Q: The target is a DUF3783 domain-containing protein from Eubacteriales: MSNNKLMLIYGFEEKEKDFLDKIILELNLPSYKIIEKTMGNMTLRDIINGLKIETYNQYIPDEKVILFNNFSDEEVNAAVKAIRSNKELKPILAVVTPTSINWEFHTLLEHLLEERKQAQKYIKQKNK

The starting minibinder is: QPFFSAGYIPEEVDTEEVLKVIEKLPGMKKLLKKYRKKVKKGELIVPYDDLPEEVKKELRRNFQ

Computed backbone of the complex, before any changes:
Amino acid sequence: MSNNKLMLIYGFEEKEKDFLDKIILELNLPSYKIIEKTMGNMTLRDIINGLKIETYNQYIPDEKVILFNNFSDEEVNAAVKAIRSNKELKPILAVVTPTSINWEFHTLLEHLLEERKQAQKYIKQKNK
Amino acid sequence: QPFFSAGYIPEEVDTEEVLKVIEKLPGMKKLLKKYRKKVKKGELIVPYDDLPEEVKKELRRNFQ
Repeated sequence: MSNNKLMLIYGFEEKEKDFLDKIILELNLPSYKIIEKTMGNMTLRDIINGLKIETYNQYIPDEKVILFNNFSDEEVNAAVKAIRSNKELKPILAVVTPTSINWEFHTLLEHLLEERKQAQKYIKQKNK
Repeated sequence: QPFFSAGYIPEEVDTEEVLKVIEKLPGMKKLLKKYRKKVKKGELIVPYDDLPEEVKKELRRNFQ
């Protein structure tokens, strides 16, 4: 059930969704479900399973996110390469993990922002 | 190395971390020689997207 091949996307505008739709078609990738801000207290597992419960009314950052669920390594590599070729669209990219699938979306986003920050700090340290 | 339990996919990765992963994978003599040379040359980071799939897979496991 929670092993469905799909993407979860958050914070995308219509033109950006059009771009994703094109990539999905060209690369024969699994399609996506949309996370709305009002779904912030839903777990990734419940969102993946098709529930849509819009009760969250607290702030969630205006970030763009794509989560890959149960993609093969080849699918992740192809999707990431295609998405990152668009220099005007810089979403946070992540795989759903055995840990994160049980997190509420708002919590997941907080961790992703910290992980991106840690990755940037680590790169700066190594380059000095 | 940062621990990425949320599954964040970095754009660049530490060359030394790539080398450590390659050292654990069997049958990668050519790749091992290539990355040892990169470290000796002082290449501190490499693009994640250009790595072989076996290396990417193992790096993603380490991010967990």

A: Every structure and binding outcome here is computed rather than measured.

Q: If binder Phe3 goes to Ile and Ile9 to Gly, is the predicted binding stronger or weaker?

A: Much weaker, so the starting design stays. Binder Ile9 sits in a loop against target Phe68, Leu93 and Ala94, and its backbone hydrogen-bonds to target Arg84 and Leu93. Binder Phe3 only grazes target Glu115. The variant has no reliable pose. Stripping away a hydrophobic side chain at position 9 is the likelier cause, though the mutations are not separated.

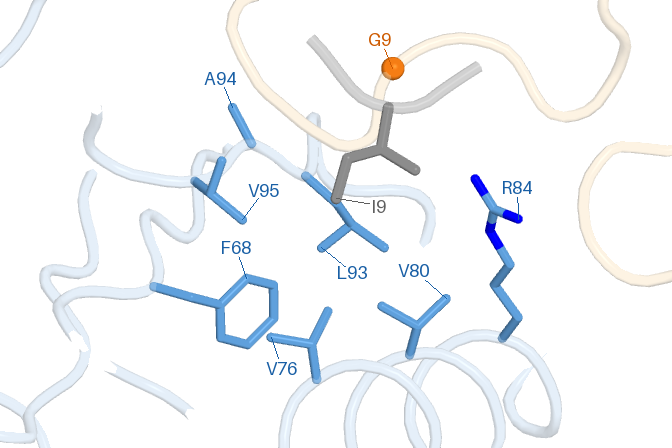
Binder Ile9 to Gly, with the old side chain gray, the new residue orange, and target residues including Phe68, Leu93 and Ala94 blue. Only one of the repeated predictions is pictured each time, with dashes for its possible hydrogen bonds; a bond that most other predictions lack is treated as absent in the text.

Q: Which word fits binder Pro2 to Leu with Leu44 to Trp: stronger or weaker?

A: Weaker, by prediction, and neither is kept. Both are loop positions: Pro2 rests on target Gln118 and Tyr122, and Leu44 on target Lys126. The new design cannot be placed with confidence. Lost proline rigidity or added tryptophan bulk could be responsible.

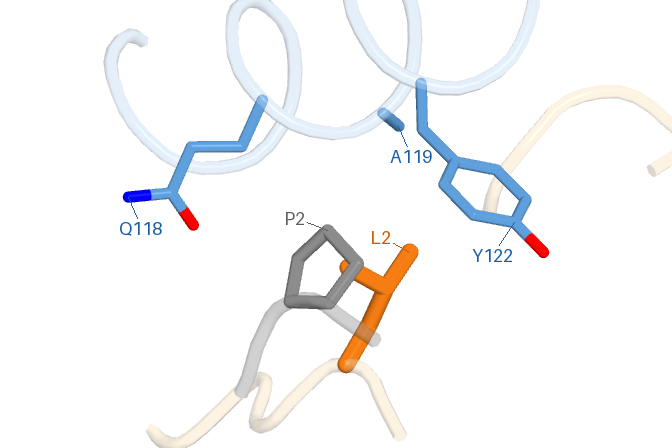
Binder Pro2 to Leu beside target Gln118, Ala119 and Tyr122.

Q: Is the interaction likely to be reinforced by binder Ala6 to Tyr and Gly7 to Ile?

A: No, it is predicted to be severely undermined, and both are dropped. In the binder's loop, Ala6 nestles against target Trp103, His111 and Leu112, while Gly7 shares a backbone hydrogen bond with target Val95. No dependable pose emerges afterward. Two large side chains may be too much where the chains run so close.

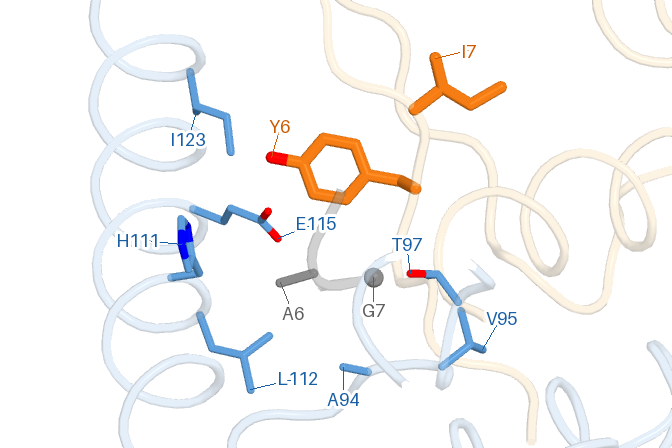
Binder Ala6 to Tyr and Gly7 to Ile, laid onto the earlier pose near target Val95, His111 and Leu112.

Q: Should a binder with Asp14 to Trp and Asp49 to Tyr bind worse than the best design so far?

A: Yes, it is expected to bind worse, so it is set aside. Binder Asp14, on the first strand, hydrogen-bonds to target Tyr122, and binder Asp49, in a loop, forms a salt bridge with target Arg84. The variant's placement is uncertain. Trading two small charged groups for aromatic rings plausibly costs those polar contacts.

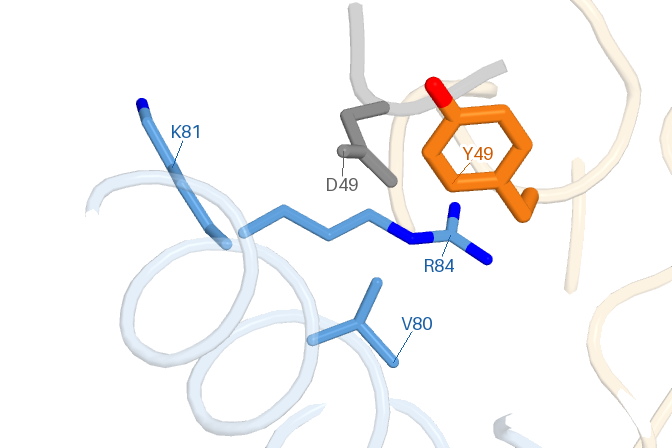
Binder Asp49 to Tyr, laid onto the earlier pose near target Val80, Lys81 and Arg84.

Q: With Gly7 to Phe and Gln64 to Trp, would you call the binder stronger or weaker?

A: Weaker in the prediction, and neither carries forward. Gln64, at the binder's tip, only brushes target Thr97 and Pro98, whereas binder Gly7 pairs with the backbone of target Val95. There is no trustworthy new pose, but a ring disturbing that pairing is a reasonable suspect.

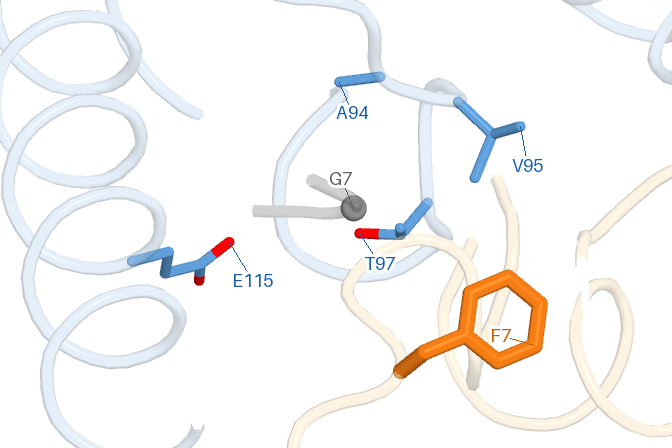
Binder Gly7 to Phe, laid onto the earlier pose near target Ala94, Val95 and Thr97.

Q: Stronger or weaker for binder Ala6 to Lys with Arg60 to His?

A: Neither; predicted binding is about equal, and the starting design stays. Binder Lys6 keeps the contact with target Trp103 and the backbone bond to Glu115, but leans on target Glu115 in place of His111 and Leu112. On the binder's third helix, position 60 loses its salt bridge to target Asp73. Binder Lys57 gains one, which may compensate.

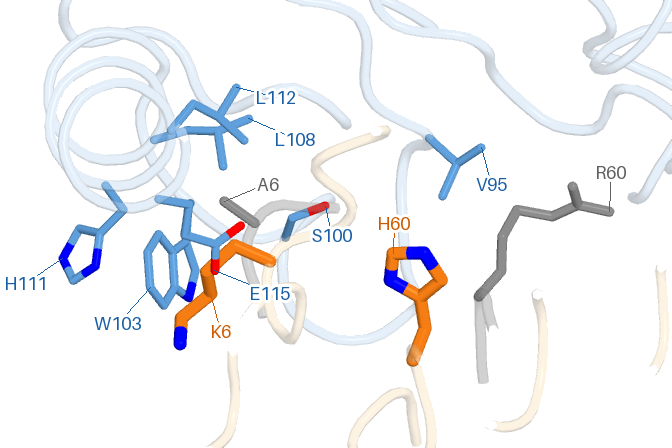
The binder with Ala6 to Lys and Arg60 to His, shown with target Trp103, His111, Leu112 and Glu115.

Q: Are binder Ile9 to Phe and Gln64 to Asn likely to reinforce the interaction?

A: No, they are predicted to undermine it and are not kept. No convincing pose is found. Binder Gln64 hardly engages the target, so suspicion falls on position 9. Phenylalanine is still hydrophobic, but its flat ring may fit target Phe68, Leu93 and Ala94 less well than branched isoleucine.

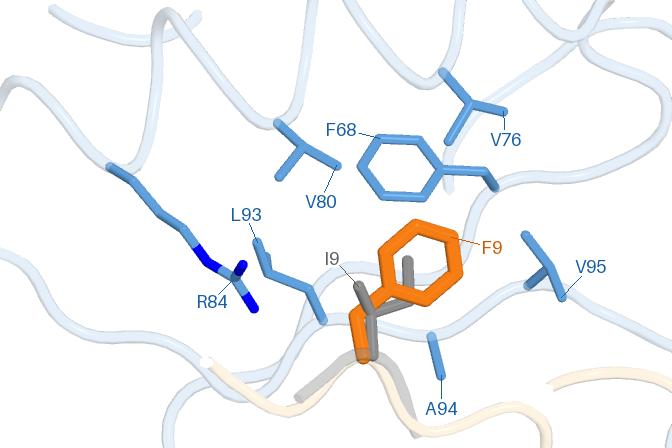
Binder Ile9 to Phe beside target Phe68, Leu93 and Ala94.

Q: Should binder Ala6 to Leu with Leu44 to Asn fare worse than the best design so far?

A: No, it is predicted to bind better and becomes the best design so far. Binder Leu6 still meets target Trp103 and His111 and reaches Ser100 and Leu108, though it leaves Leu112, and the loop loses backbone hydrogen bonds to target Glu115. Binder Asn44 stays against target Lys126 and adds a hydrogen bond to its backbone, which leucine's side chain cannot make. Either mutation could account for the gain.

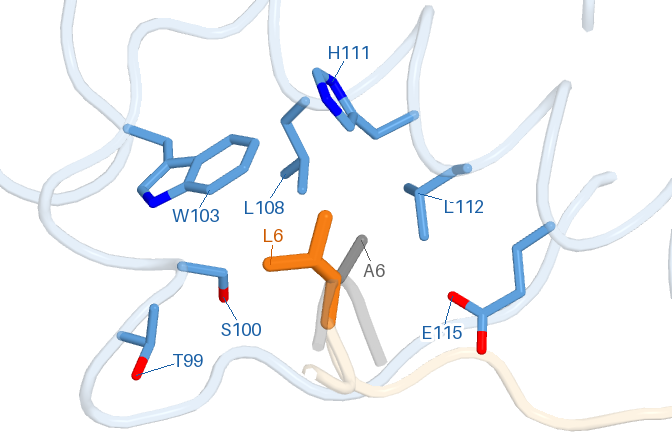
Binder Ala6 to Leu among target Ser100, Trp103, Leu108 and His111.

Q: If Glu16 then goes to Asp, is the binder stronger or weaker?

A: Neither; computed binding is comparable, and Glu16 stays. From the binder's first helix, either acid forms a salt bridge with target Lys126, so side-chain length seems to matter little.

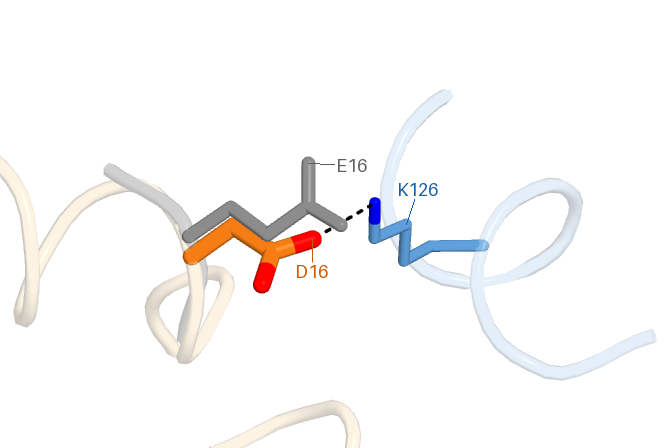
Binder Glu16 to Asp beside target Lys126.

Q: Which describes binder Lys57 to Arg: stronger or weaker?

A: Neither; the two are modelled as about equal, so Lys57 remains. This third-helix lysine lies against target Asp73. Arginine keeps that contact and adds a salt bridge, perhaps worth little because water competes for both charges.

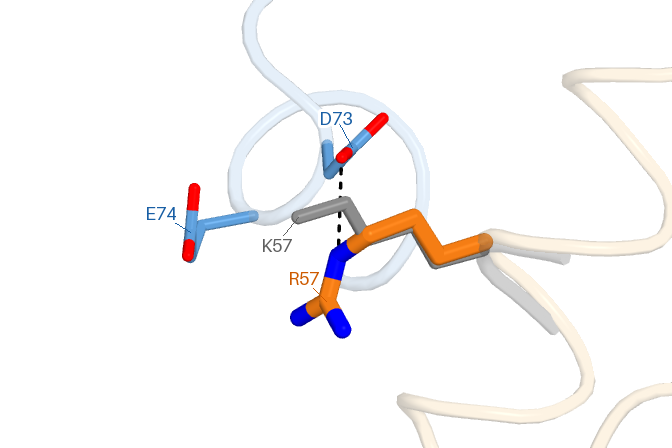
Binder Lys57 to Arg beside target Asp73 and Glu74.

Q: Would binder Asp14 to Leu and Arg60 to Ser reinforce the interaction?

A: No, the prediction is far weaker binding, and both are discarded. In the best design so far, binder Asp14 hydrogen-bonds to target Tyr122 and pairs with the charge of target Lys126. Binder Arg60 forms a salt bridge with target Asp73, lies on Val76 and hydrogen-bonds to Asn77. The variant has no clear pose, possibly because two separate patches lose their charge partners at once.

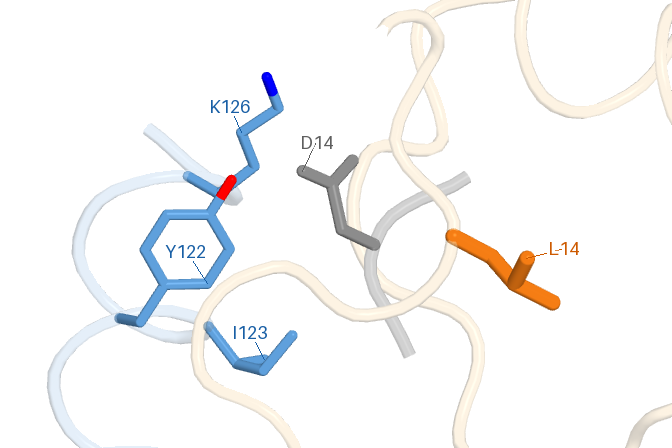
Binder Asp14 to Leu, laid onto the earlier pose near target Tyr122, Ile123 and Lys126.

Q: Should the binder with Asp49 to Pro bind worse than the best design so far?

A: Yes, it is predicted to be worse, so Asp49 stays. That loop residue now only skims target Val80, Lys81 and Arg84, and proline makes no lasting contact. Binder Arg60 also slips off target Val76. The local contacts explain little; proline may distort the loop.

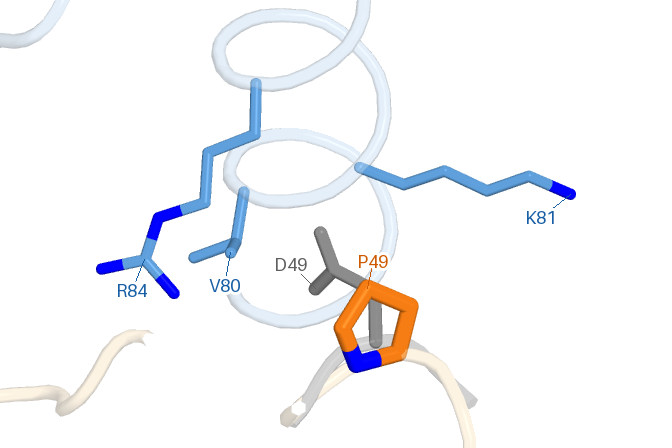
Binder Asp49 to Pro near target Val80, Lys81 and Arg84.

Q: With Asn44 to Asp and Arg60 to Lys, would the binder be stronger or weaker?

A: Weaker, as modelled, and neither is adopted. Binder Asp44 loses the hydrogen bond to the backbone of target Lys126, perhaps because it lacks asparagine's donor group. Binder Lys60 keeps the positive charge but has no stable hold on target Asp73, Val76 or Asn77. Binder Glu12 and Lys57 also lose contact with target Ile123 and Asp73, respectively. Either mutation could be at fault.

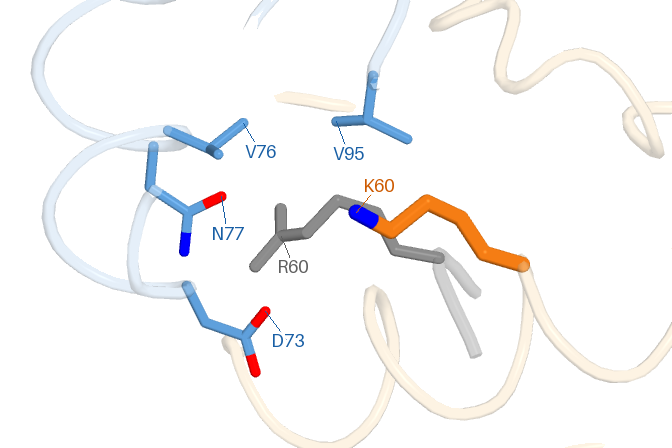
Binder Arg60 to Lys near target Asp73, Val76 and Asn77.

Q: Stronger or weaker for binder Arg60 to Tyr alone?

A: Weaker, by prediction, so Arg60 is retained. Tyrosine scarcely reaches target Asp73, and the contacts with target Val76 and Asn77 disappear. This single mutation suggests that arginine's reach, charge and hydrogen bonding together suit the patch.

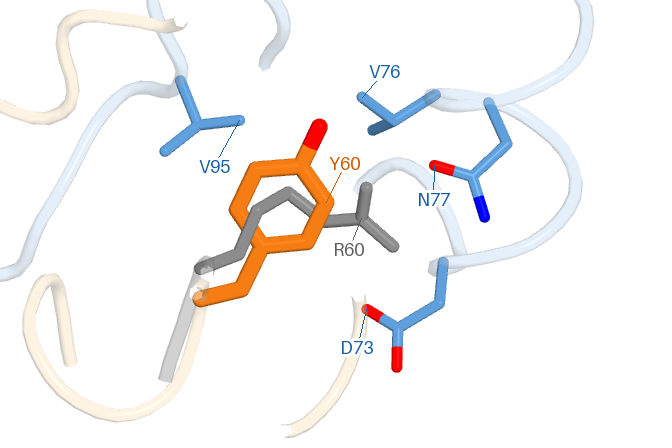
Binder Arg60 to Tyr near target Asp73, Val76 and Asn77.

Q: Is binder Gly7 to Ile, by itself, likely to reinforce the interaction?

A: No, it is predicted to undermine it greatly, and glycine stays. Isoleucine preserves the backbone bond to target Val95 and adds packing against target Val95 and Thr97, with further contacts appearing elsewhere. The contacts do not explain the loss. A branched side chain may strain a loop shape that glycine adopts easily.

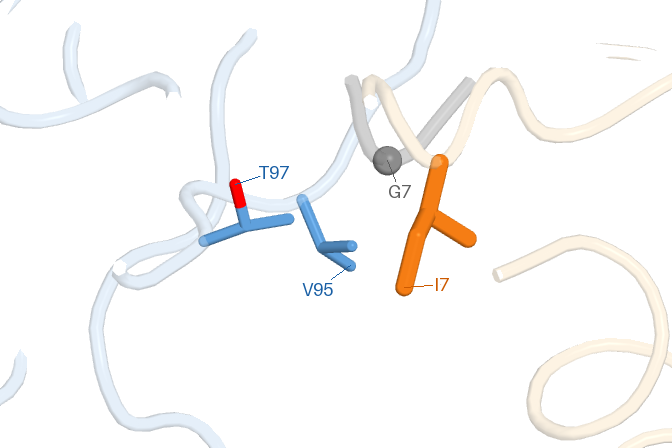
Binder Gly7 to Ile beside target Val95 and Thr97.

Q: Should binder Phe4 to Tyr with Glu53 to Pro do worse than the best design so far?

A: No, it is expected to bind better, and both carry forward. Binder Phe4, in the opening loop, has no persistent contact at this stage, whereas tyrosine settles on target Ala119. In the binder's third helix, Pro53 gives up glutamate's hydrogen bond to target Asn77 and only grazes it. The new packing may help, as may removing a negative charge near target Asp73 and Glu74, but neither effect is isolated.

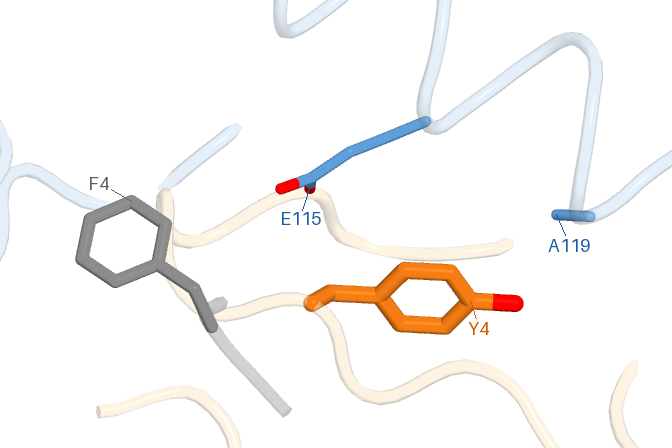
Binder Phe4 to Tyr near target Glu115 and Ala119, with the old binder laid onto the new pose.

Q: If Leu6 goes back to Ala, is the binder stronger or weaker?

A: Stronger in the prediction, and the mutation is kept. Alanine trades target Leu108 for Leu112 while still touching Trp103 and His111. Backbone hydrogen bonds return from binder Ala6 to target Glu115 and from binder Ser5 to target Thr97 and Glu115, although binder Glu16 loses its salt bridge to target Lys126. The smaller residue seems to let the loop sit closer. This hints that binder Asn44 drove the earlier gain, though that mutation never appears alone.

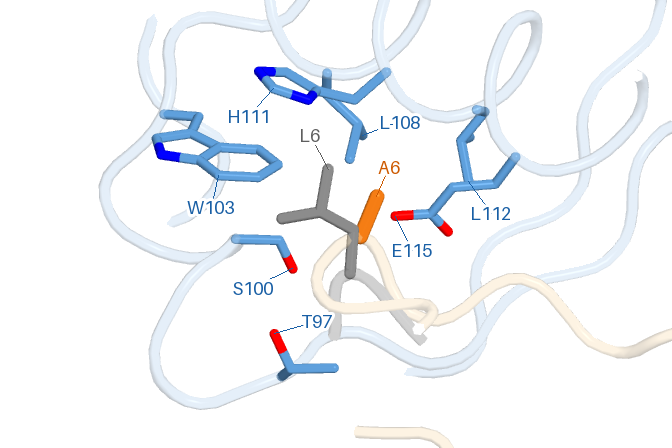
Binder Leu6 to Ala among target Trp103, His111, Leu112 and Glu115.

Q: Which design is best overall?

A: The binder carrying Phe4 to Tyr, Leu44 to Asn and Glu53 to Pro. It has a confidently modelled interface and is predicted to bind far better than the start. Its sequence is: QPFYSAGYIPEEVDTEEVLKVIEKLPGMKKLLKKYRKKVKKGENIVPYDDLPPEVKKELRRNFQ

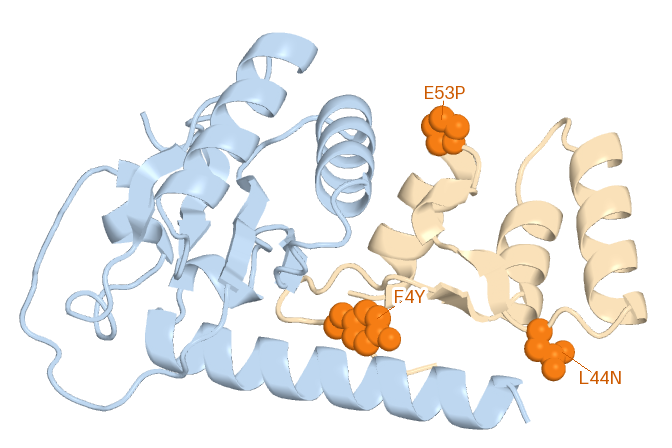
The final complex, with the target pale blue, the binder pale orange, and the side chains that differ from the start as orange spheres.

Q: What does this target want from a binder?

A: The predictions favor an opening loop whose backbone hydrogen-bonds along target Arg84, Leu93, Val95, Thr97 and Glu115. In that binder loop, they prefer small alanine at 6, glycine at 7 and hydrophobic isoleucine at 9, with Tyr4 and Tyr8 lying against the target helix around Glu115 and Ala119.

Beyond the loop, they favor specific polar partners: binder Arg60 for target Asp73 and Asn77 and, on evidence from paired mutations only, binder Asp14 for target Tyr122 and Lys126 and binder Asn44 for that lysine's backbone.

They argue against bulk at binder position 7, proline at 49 and tyrosine at 60, and probably against glycine or phenylalanine at 9 and hydrophobic residues at 14. Extra contacts alone do not ensure better predicted binding, especially where the backbone already fits closely.